Client: How does a nanobody grip a site that combines an exposed strand, whose backbone needs hydrogen-bond partners, with greasy side chains on neighboring helices? My target is a bacterial PE family protein.

Target sequence: MFKIEGLEELQQELEEASNAMKGLDGTLGTVSFNPSDPASIEAAIAEFNRLIDERLGMYARNTLVAPLVDQMKEQYRAAILEQAAGARLKGDNG

Starting nanobody: EVQLVESGGGLVQAGGSLRLSCVASGIIVEDHDMAWYRQPPGNERDWVATIEPIAILYADSVKGRFTVSRDNAKNTLYLQMNSLEPEDTATYYCWDENDRIWGQGTLVTVSS

Folding the sequences together gives this model.
Amino acid sequence: MFKIEGLEELQQELEEASNAMKGLDGTLGTVSFNPSDPASIEAAIAEFNRLIDERLGMYARNTLVAPLVDQMKEQYRAAILEQAAGARLKGDNG
Amino acid sequence: EVQLVESGGGLVQAGGSLRLSCVASGIIVEDHDMAWYRQPPGNERDWVATIEPIAILYADSVKGRFTVSRDNAKNTLYLQMNSLEPEDTATYYCWDENDRIWGQGTLVTVSS
Repeated sequence: MFKIEGLEELQQELEEASNAMKGLDGTLGTVSFNPSDPASIEAAIAEFNRLIDERLGMYARNTLVAPLVDQMKEQYRAAILEQAAGARLKGDNG
Repeated sequence: EVQLVESGGGLVQAGGSLRLSCVASGIIVEDHDMAWYRQPPGNERDWVATIEPIAILYADSVKGRFTVSRDNAKNTLYLQMNSLEPEDTATYYCWDENDRIWGQGTLVTVSS
């Protein structure tokens, strides 16, 4: 009976997650947008999601990385929206 | 106390280049979300660029011409401005998103 089979799979997932985090050890990429143009904002959000998938999509089945990818996408969507809102409110972007 | 001090502003002809510096104290620039804003004369403060741990965001108006970077050894944020145009004339401010602190600003004037 091989009782450590689950341990080997966990070790592999941890190694993959570590490699994924090393892939984030630099700028994922750049996006640009016009804070006053909703279409431009939506395009920037979509482009950032694409950049995340380009860098981390190979880890989509990793149970540690997948939730982080979702969280990153939401975090940067919120950041882009906040930047756009702050620009329209005269730098009242607290 | 957190302080941000911008420098490097001045008068430059259209098409020229200029590099702005933002020297920080009281924080480690590498650990914060940092940004550049600018306020054209008689206008509201406009967002220019934000540098975060894994992403750099640019306003469309400066993409391809401006580059944000950090020098962690000097605790300094930079804004490299190339292909400058008269509409880039503004006071440029460094912003620390985490602490919500502005620098004092440095004036950039781009002449025709």

Consultant: The structures and binding effects discussed here are all computed predictions, not experimental measurements. With each chain numbered sequentially, the binder's CDR2 runs alongside target residues 28 to 33, backbone to backbone, and also meets target F48 and Y76. From the binder's framework, W47 rests against target F33, P35 and Q83, while D60 hydrogen bonds to target S32 and S40.

Client: What does I56->M do in the binder's CDR2?

Consultant: It is predicted to be neutral. Methionine keeps the backbone hydrogen bonds to target G29 and V31 and still touches T27, but loses T30. The starting sequence remains the working design, the one each candidate is built on and compared with.

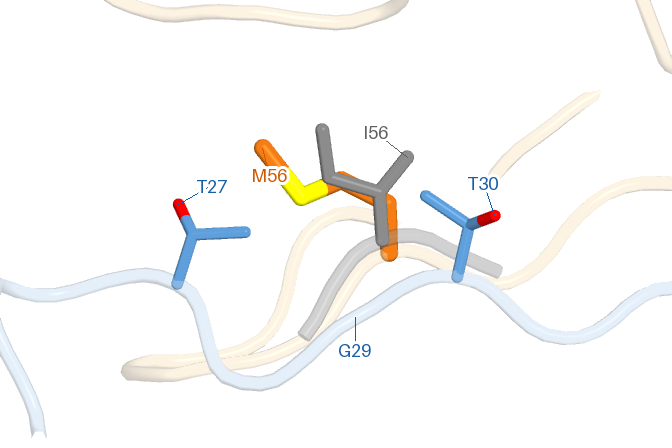
I56->M beside target T27, G29 and T30, with the old side chain gray, the new one orange and target residues blue. Only one of the repeated predictions is pictured each time, with dashes for its possible hydrogen bonds; the description keeps to bonds found in a majority of the models.

Client: And Y58->W, further along CDR2?

Consultant: This candidate ranks about level, so tyrosine stays. The larger ring lies against the same target residues, T30 and S32, and the backbone still pairs with V31 and F33. The added bulk finds no new partner, and binder I56 loses touch with target T27.

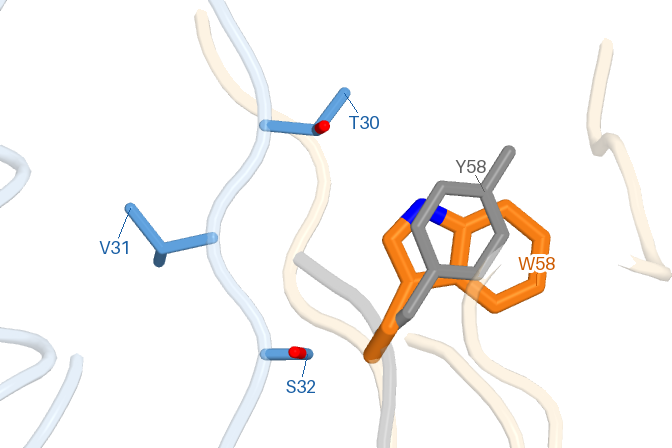
Y58->W with target T30, V31 and S32.

Client: What about R100->F in CDR3?

Consultant: Predicted binding is essentially unchanged, and the substitution is set aside. Neither side chain has a lasting contact with the target. Elsewhere, binder E44 comes near the similarly charged target D92, with no evident net cost.

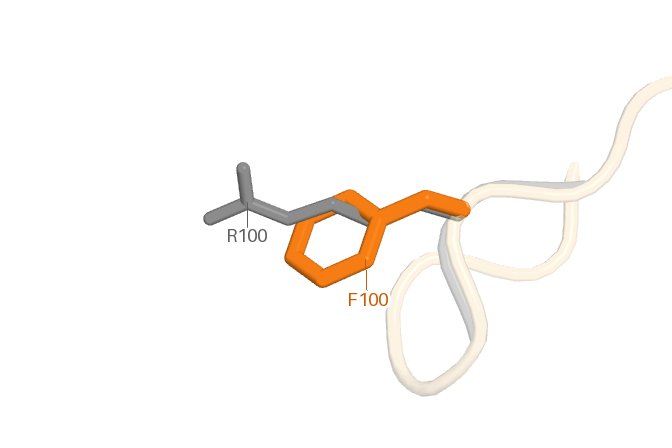
R100->F, with the old binder laid onto the new pose and no target residue near enough to draw.

Client: How does I54->R fare in CDR2?

Consultant: It is predicted to stabilize the complex and enters the working design. Arginine preserves isoleucine's contacts with target L24, L28 and Y76 and the backbone pairing with L28. Its side chain adds a hydrogen bond to the backbone of target L24, and its own backbone gains one to Y76. Arginine probably suits this spot because its hydrocarbon stem can cover nonpolar surface while its tip donates to a carbonyl.

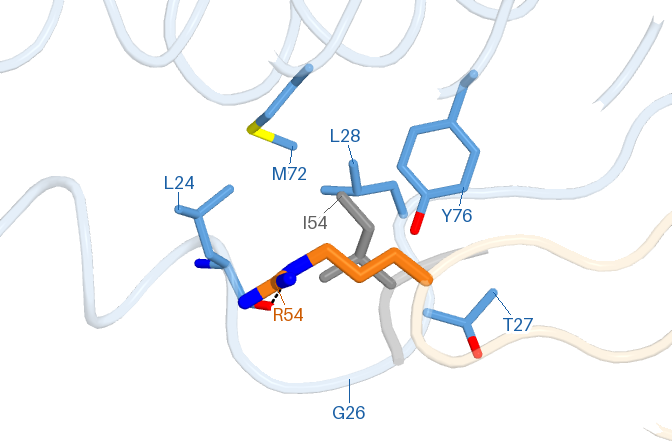
I54->R among target L24, G26, T27, L28, M72 and Y76.

Client: What happens with Y58->L?

Consultant: The candidate ranks higher, so L58 is carried forward with R54. Leucine meets target T30 and S32 and pairs with V31 and F33, just as tyrosine does. Nearby, target T27 gains a hydrogen bond with the backbone of binder R54 and loses contact with binder I56. A smaller side chain may let the strands settle together more easily, though its own contacts don't explain the gain.

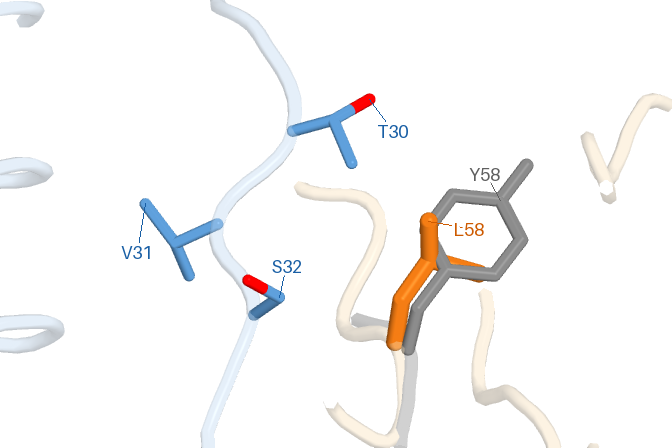
Y58->L beside target T30, V31 and S32.

Client: And a polar residue there, L58->N?

Consultant: That is predicted to be neutral, and leucine stays. Asparagine holds the backbone pairing and the contact with target S32, but gives up T30. Binder D60 switches a hydrogen bond from target S32 to S40, and binder R54 loses its bond to target T27. A hydrophobic side chain seems optional at 58.

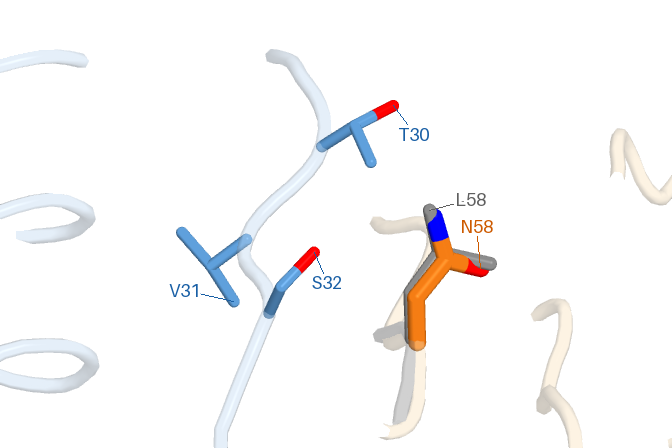
L58->N with target T30, V31 and S32.

Client: What does A55->H do in CDR2?

Consultant: It is predicted to destabilize the complex, so alanine is retained. Both residues touch target F48 and Y76, but with histidine, binder E52 parts from target Y76, and binder R54 loses its backbone bond to target T27 and its contact with L28. The ring may be too bulky, displacing its neighbors.

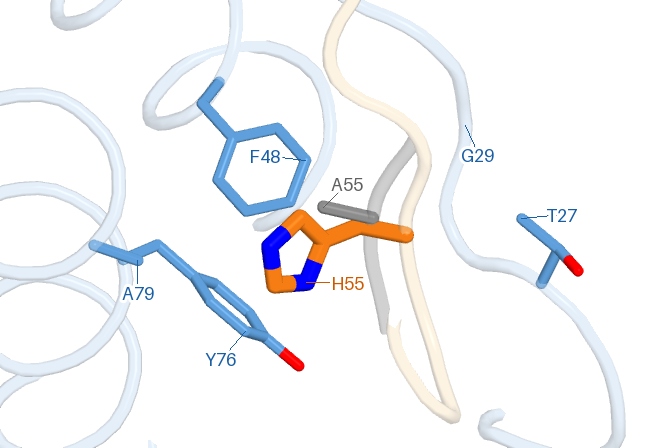
A55->H among target T27, G29, F48, Y76 and A79.

Client: How about A55->T?

Consultant: This candidate ranks lower and is dropped. Threonine still meets target F48 and Y76 and even adds a hydrogen bond to the backbone of G29. However, binder R54 loses its backbone bonds to target T27 and Y76, and binder E52 again leaves Y76. The new bond apparently cannot pay for fitting a branched side chain here.

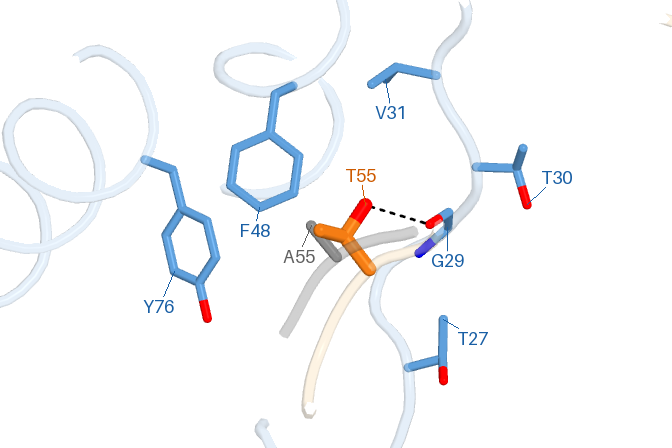
A55->T among target T27, G29, T30, V31, F48 and Y76.

Client: What comes of I56->L?

Consultant: The ranking barely moves, and isoleucine stays. Both isomers lie against target T30 and pair with G29 and V31 through the backbone, so where the side chain branches seems unimportant.

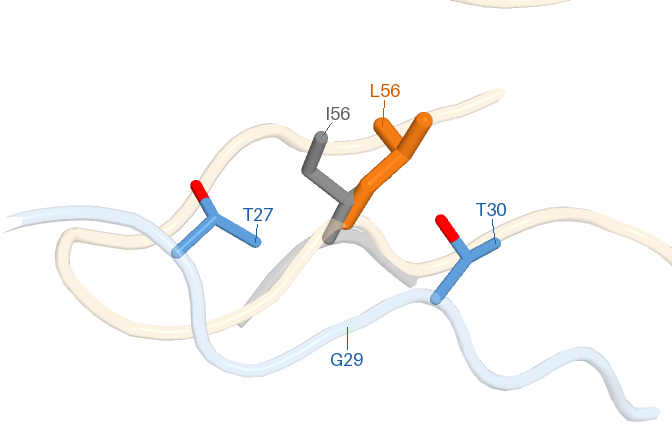
I56->L beside target T27, G29 and T30.

Client: And R54->S?

Consultant: It is predicted to diminish binding, so arginine remains. Serine keeps the backbone bonds to target L28 and Y76 and still touches Y76. Gone are the packing against target L24 and L28, the side-chain hydrogen bonds to the backbone of L24 and G26, and the backbone bond to T27. Serine can donate a hydrogen bond, but is probably too short to reach those carbonyls.

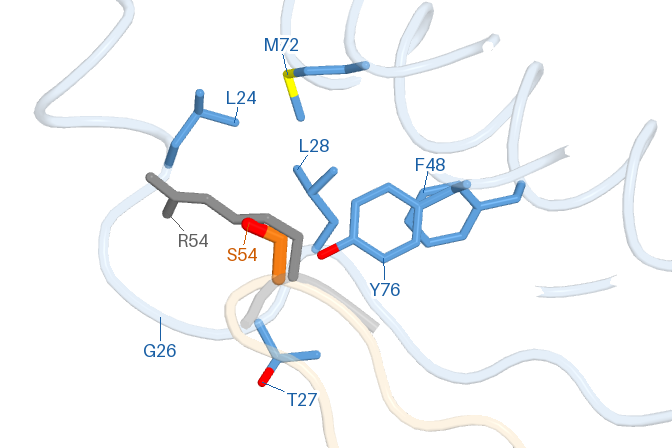
R54->S among target L24, G26, T27, L28, F48, M72 and Y76.

Client: Where does L58->I land?

Consultant: About even with the working design, which keeps leucine. Isoleucine maintains the strand pairing and touches target S32, but not T30. Binder Y37, E52 and R54 also lose contacts with target Q83, Y76 and L28, respectively. Some of those losses also accompany A55->H, so they are unlikely to explain that penalty by themselves.

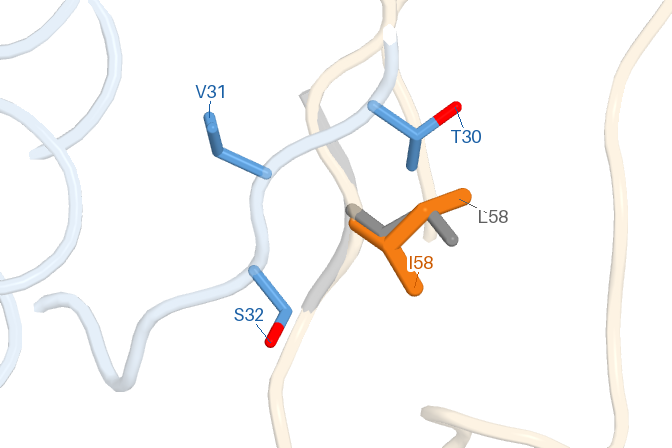
L58->I with target T30, V31 and S32.

Client: What about E97->Y in CDR3?

Consultant: It is predicted to be neutral and is not adopted. A salt bridge with target K90 gives way to a hydrogen bond with target Q83, while binder W47, R54 and L57 lose packing against target A87, L28 and F33, respectively. The changes may offset each other, or the salt bridge may contribute little.

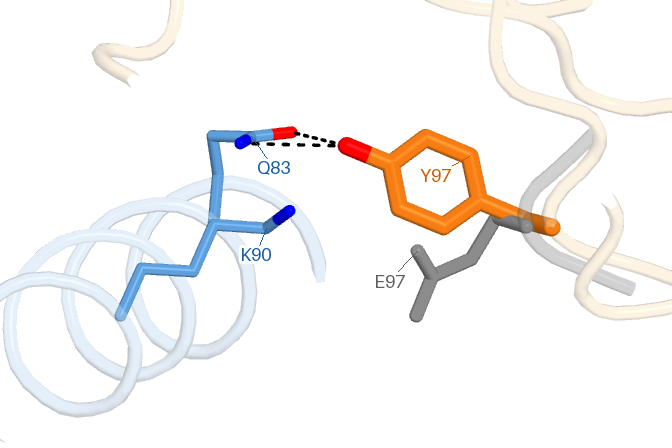
E97->Y with target Q83 and K90.

Client: How does L57->W fare in CDR2?

Consultant: It is predicted to boost binding, and W57 joins R54 and L58 in the working design. Leucine touches target F33, I80 and Q83; tryptophan keeps these and extends to V31, F48 and Y76. The broad indole likely fills the hydrophobic space between strand and helices more completely.

The surroundings adjust too. Binder T50 and I56 gain packing against target Q83 and T27, and binder D60 bonds to target S40. Binder Y37, E52 and R54 lose their respective links to target Q83, Y76 and T27.

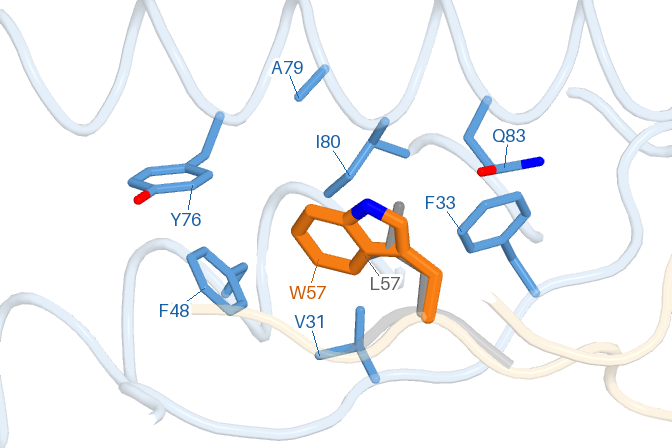
L57->W among target V31, F33, F48, Y76, A79, I80 and Q83.

Client: What happens with A55->G?

Consultant: It is predicted to be strongly deleterious, and alanine stays. Alanine's methyl group sits against target F48 and Y76, whereas the glycine candidate cannot be placed reliably on the target, leaving its contacts unknown. Removing the methyl plausibly leaves a gap and makes the loop more flexible.

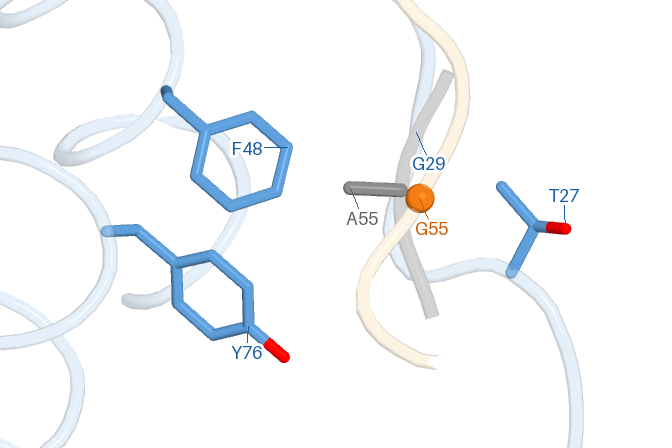
A55->G laid onto the earlier design's pose, with target T27, G29, F48 and Y76.

Client: And I56->S?

Consultant: Predicted binding holds steady, and the working design is unchanged. Serine loses target T27 but retains T30 and the backbone bonds to G29 and V31. That so small and polar a residue suffices suggests the main chain does most of the work here.

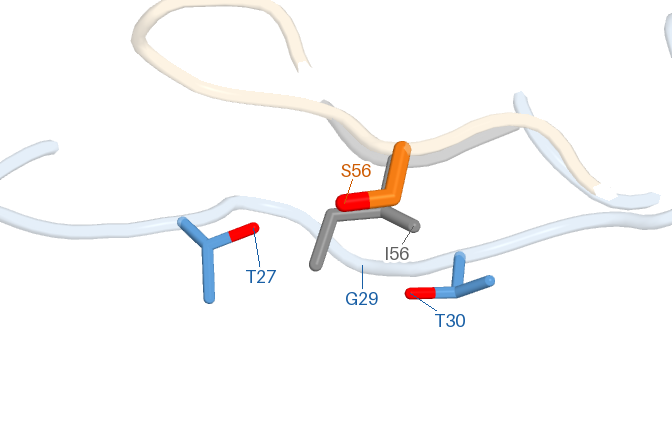
I56->S beside target T27, G29 and T30.

Client: What about I56->V?

Consultant: It ranks about the same, so isoleucine remains. Valine likewise keeps the pairing and target T30 while losing T27. Binder A55 slips away from target Y76 and binder W102 meets target D92, with no clear net effect.

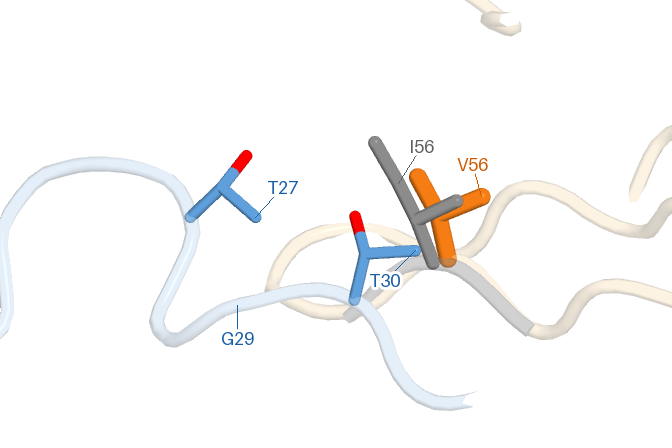
I56->V beside target T27, G29 and T30.

Client: What does R54->D do?

Consultant: It is predicted to destabilize the complex severely and is discarded. Arginine lies along target L24 and L28 and hydrogen bonds to the L24 backbone. No trustworthy binding arrangement emerges for aspartate, so the reason is an inference: a short, negative side chain cannot donate that bond, covers little of the leucines and may repel backbone carbonyl oxygens.

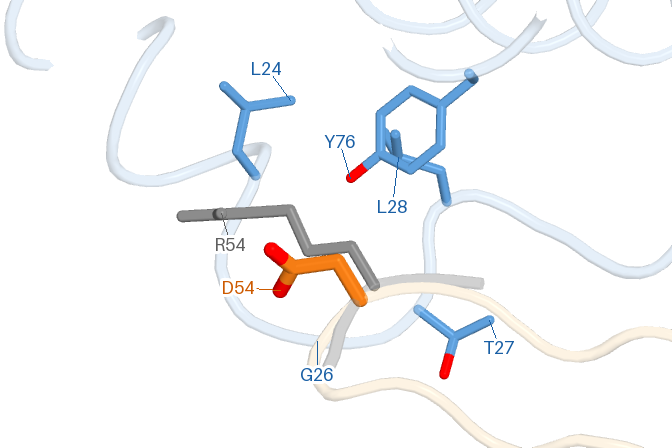
R54->D laid onto the earlier design's pose, with target L24, G26, T27, L28 and Y76.

Client: How about R100->K?

Consultant: The substitution is predicted to be neutral and is not kept. Arginine only grazes target D92, and lysine finds no consistent partner, as expected for a position on the fringe of the interface.

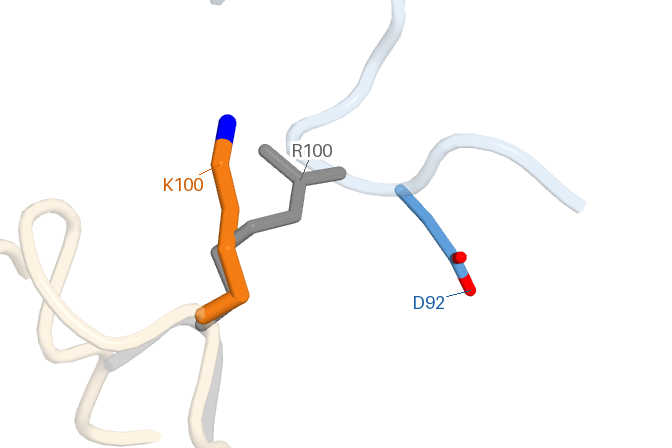
R100->K near target D92.

Client: And L58->Y?

Consultant: This candidate ranks far lower, so leucine stays. Tyrosine makes the same contacts with target T30 and S32 and the same backbone bonds to V31 and F33. Only binder I56's contact with target T27 disappears, a loss tolerated in other candidates, so the contacts don't explain the drop. Tyrosine is the starting residue, and it may be harder to accommodate with W57 beside it.

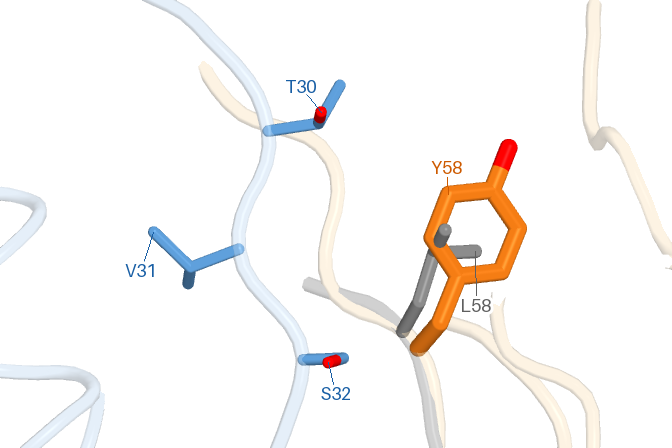
L58->Y with target T30, V31 and S32.

Client: Which design comes out best overall?

Consultant: The one combining I54->R, L57->W and Y58->L. It ranks far higher than the start, and its interface is predicted with confidence.

Its sequence is: EVQLVESGGGLVQAGGSLRLSCVASGIIVEDHDMAWYRQPPGNERDWVATIEPRAIWLADSVKGRFTVSRDNAKNTLYLQMNSLEPEDTATYYCWDENDRIWGQGTLVTVSS

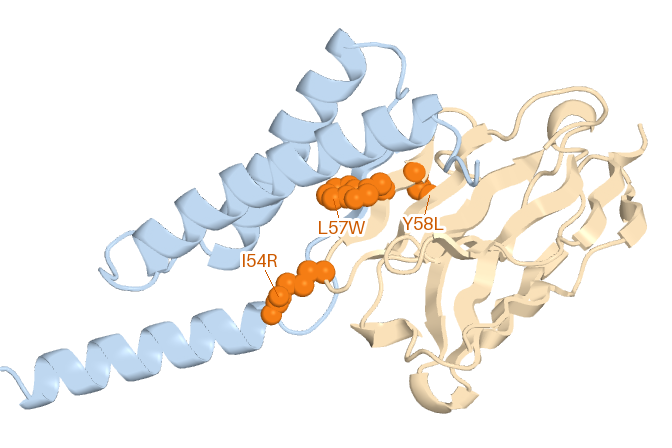
The whole final complex, with the target pale blue, the binder pale orange and side chains that differ from the start as orange spheres.

Client: So what does this target want from a binder?

Consultant: The predictions favor a CDR2 whose backbone pairs with target L28, G29, V31 and F33, flanked by framework contacts from binder W47 and D60, which no candidate varies. At binder position 54 they favor arginine, a long hydrogen-bond donor that also covers nonpolar surface. At 55 they favor alanine's small methyl against target F48 and Y76, and at 57 a large aromatic side chain bridging strand and helices.

Binder position 58 does best with a medium-sized, nonaromatic residue: leucine, with asparagine and isoleucine comparable when 57 is still leucine. Position 56 is permissive, and the substitutions at 97 and 100 make little predicted difference. The choices to avoid are short or acidic residues at 54, either glycine or added bulk at 55, and aromatic rings at 58, especially tyrosine next to W57.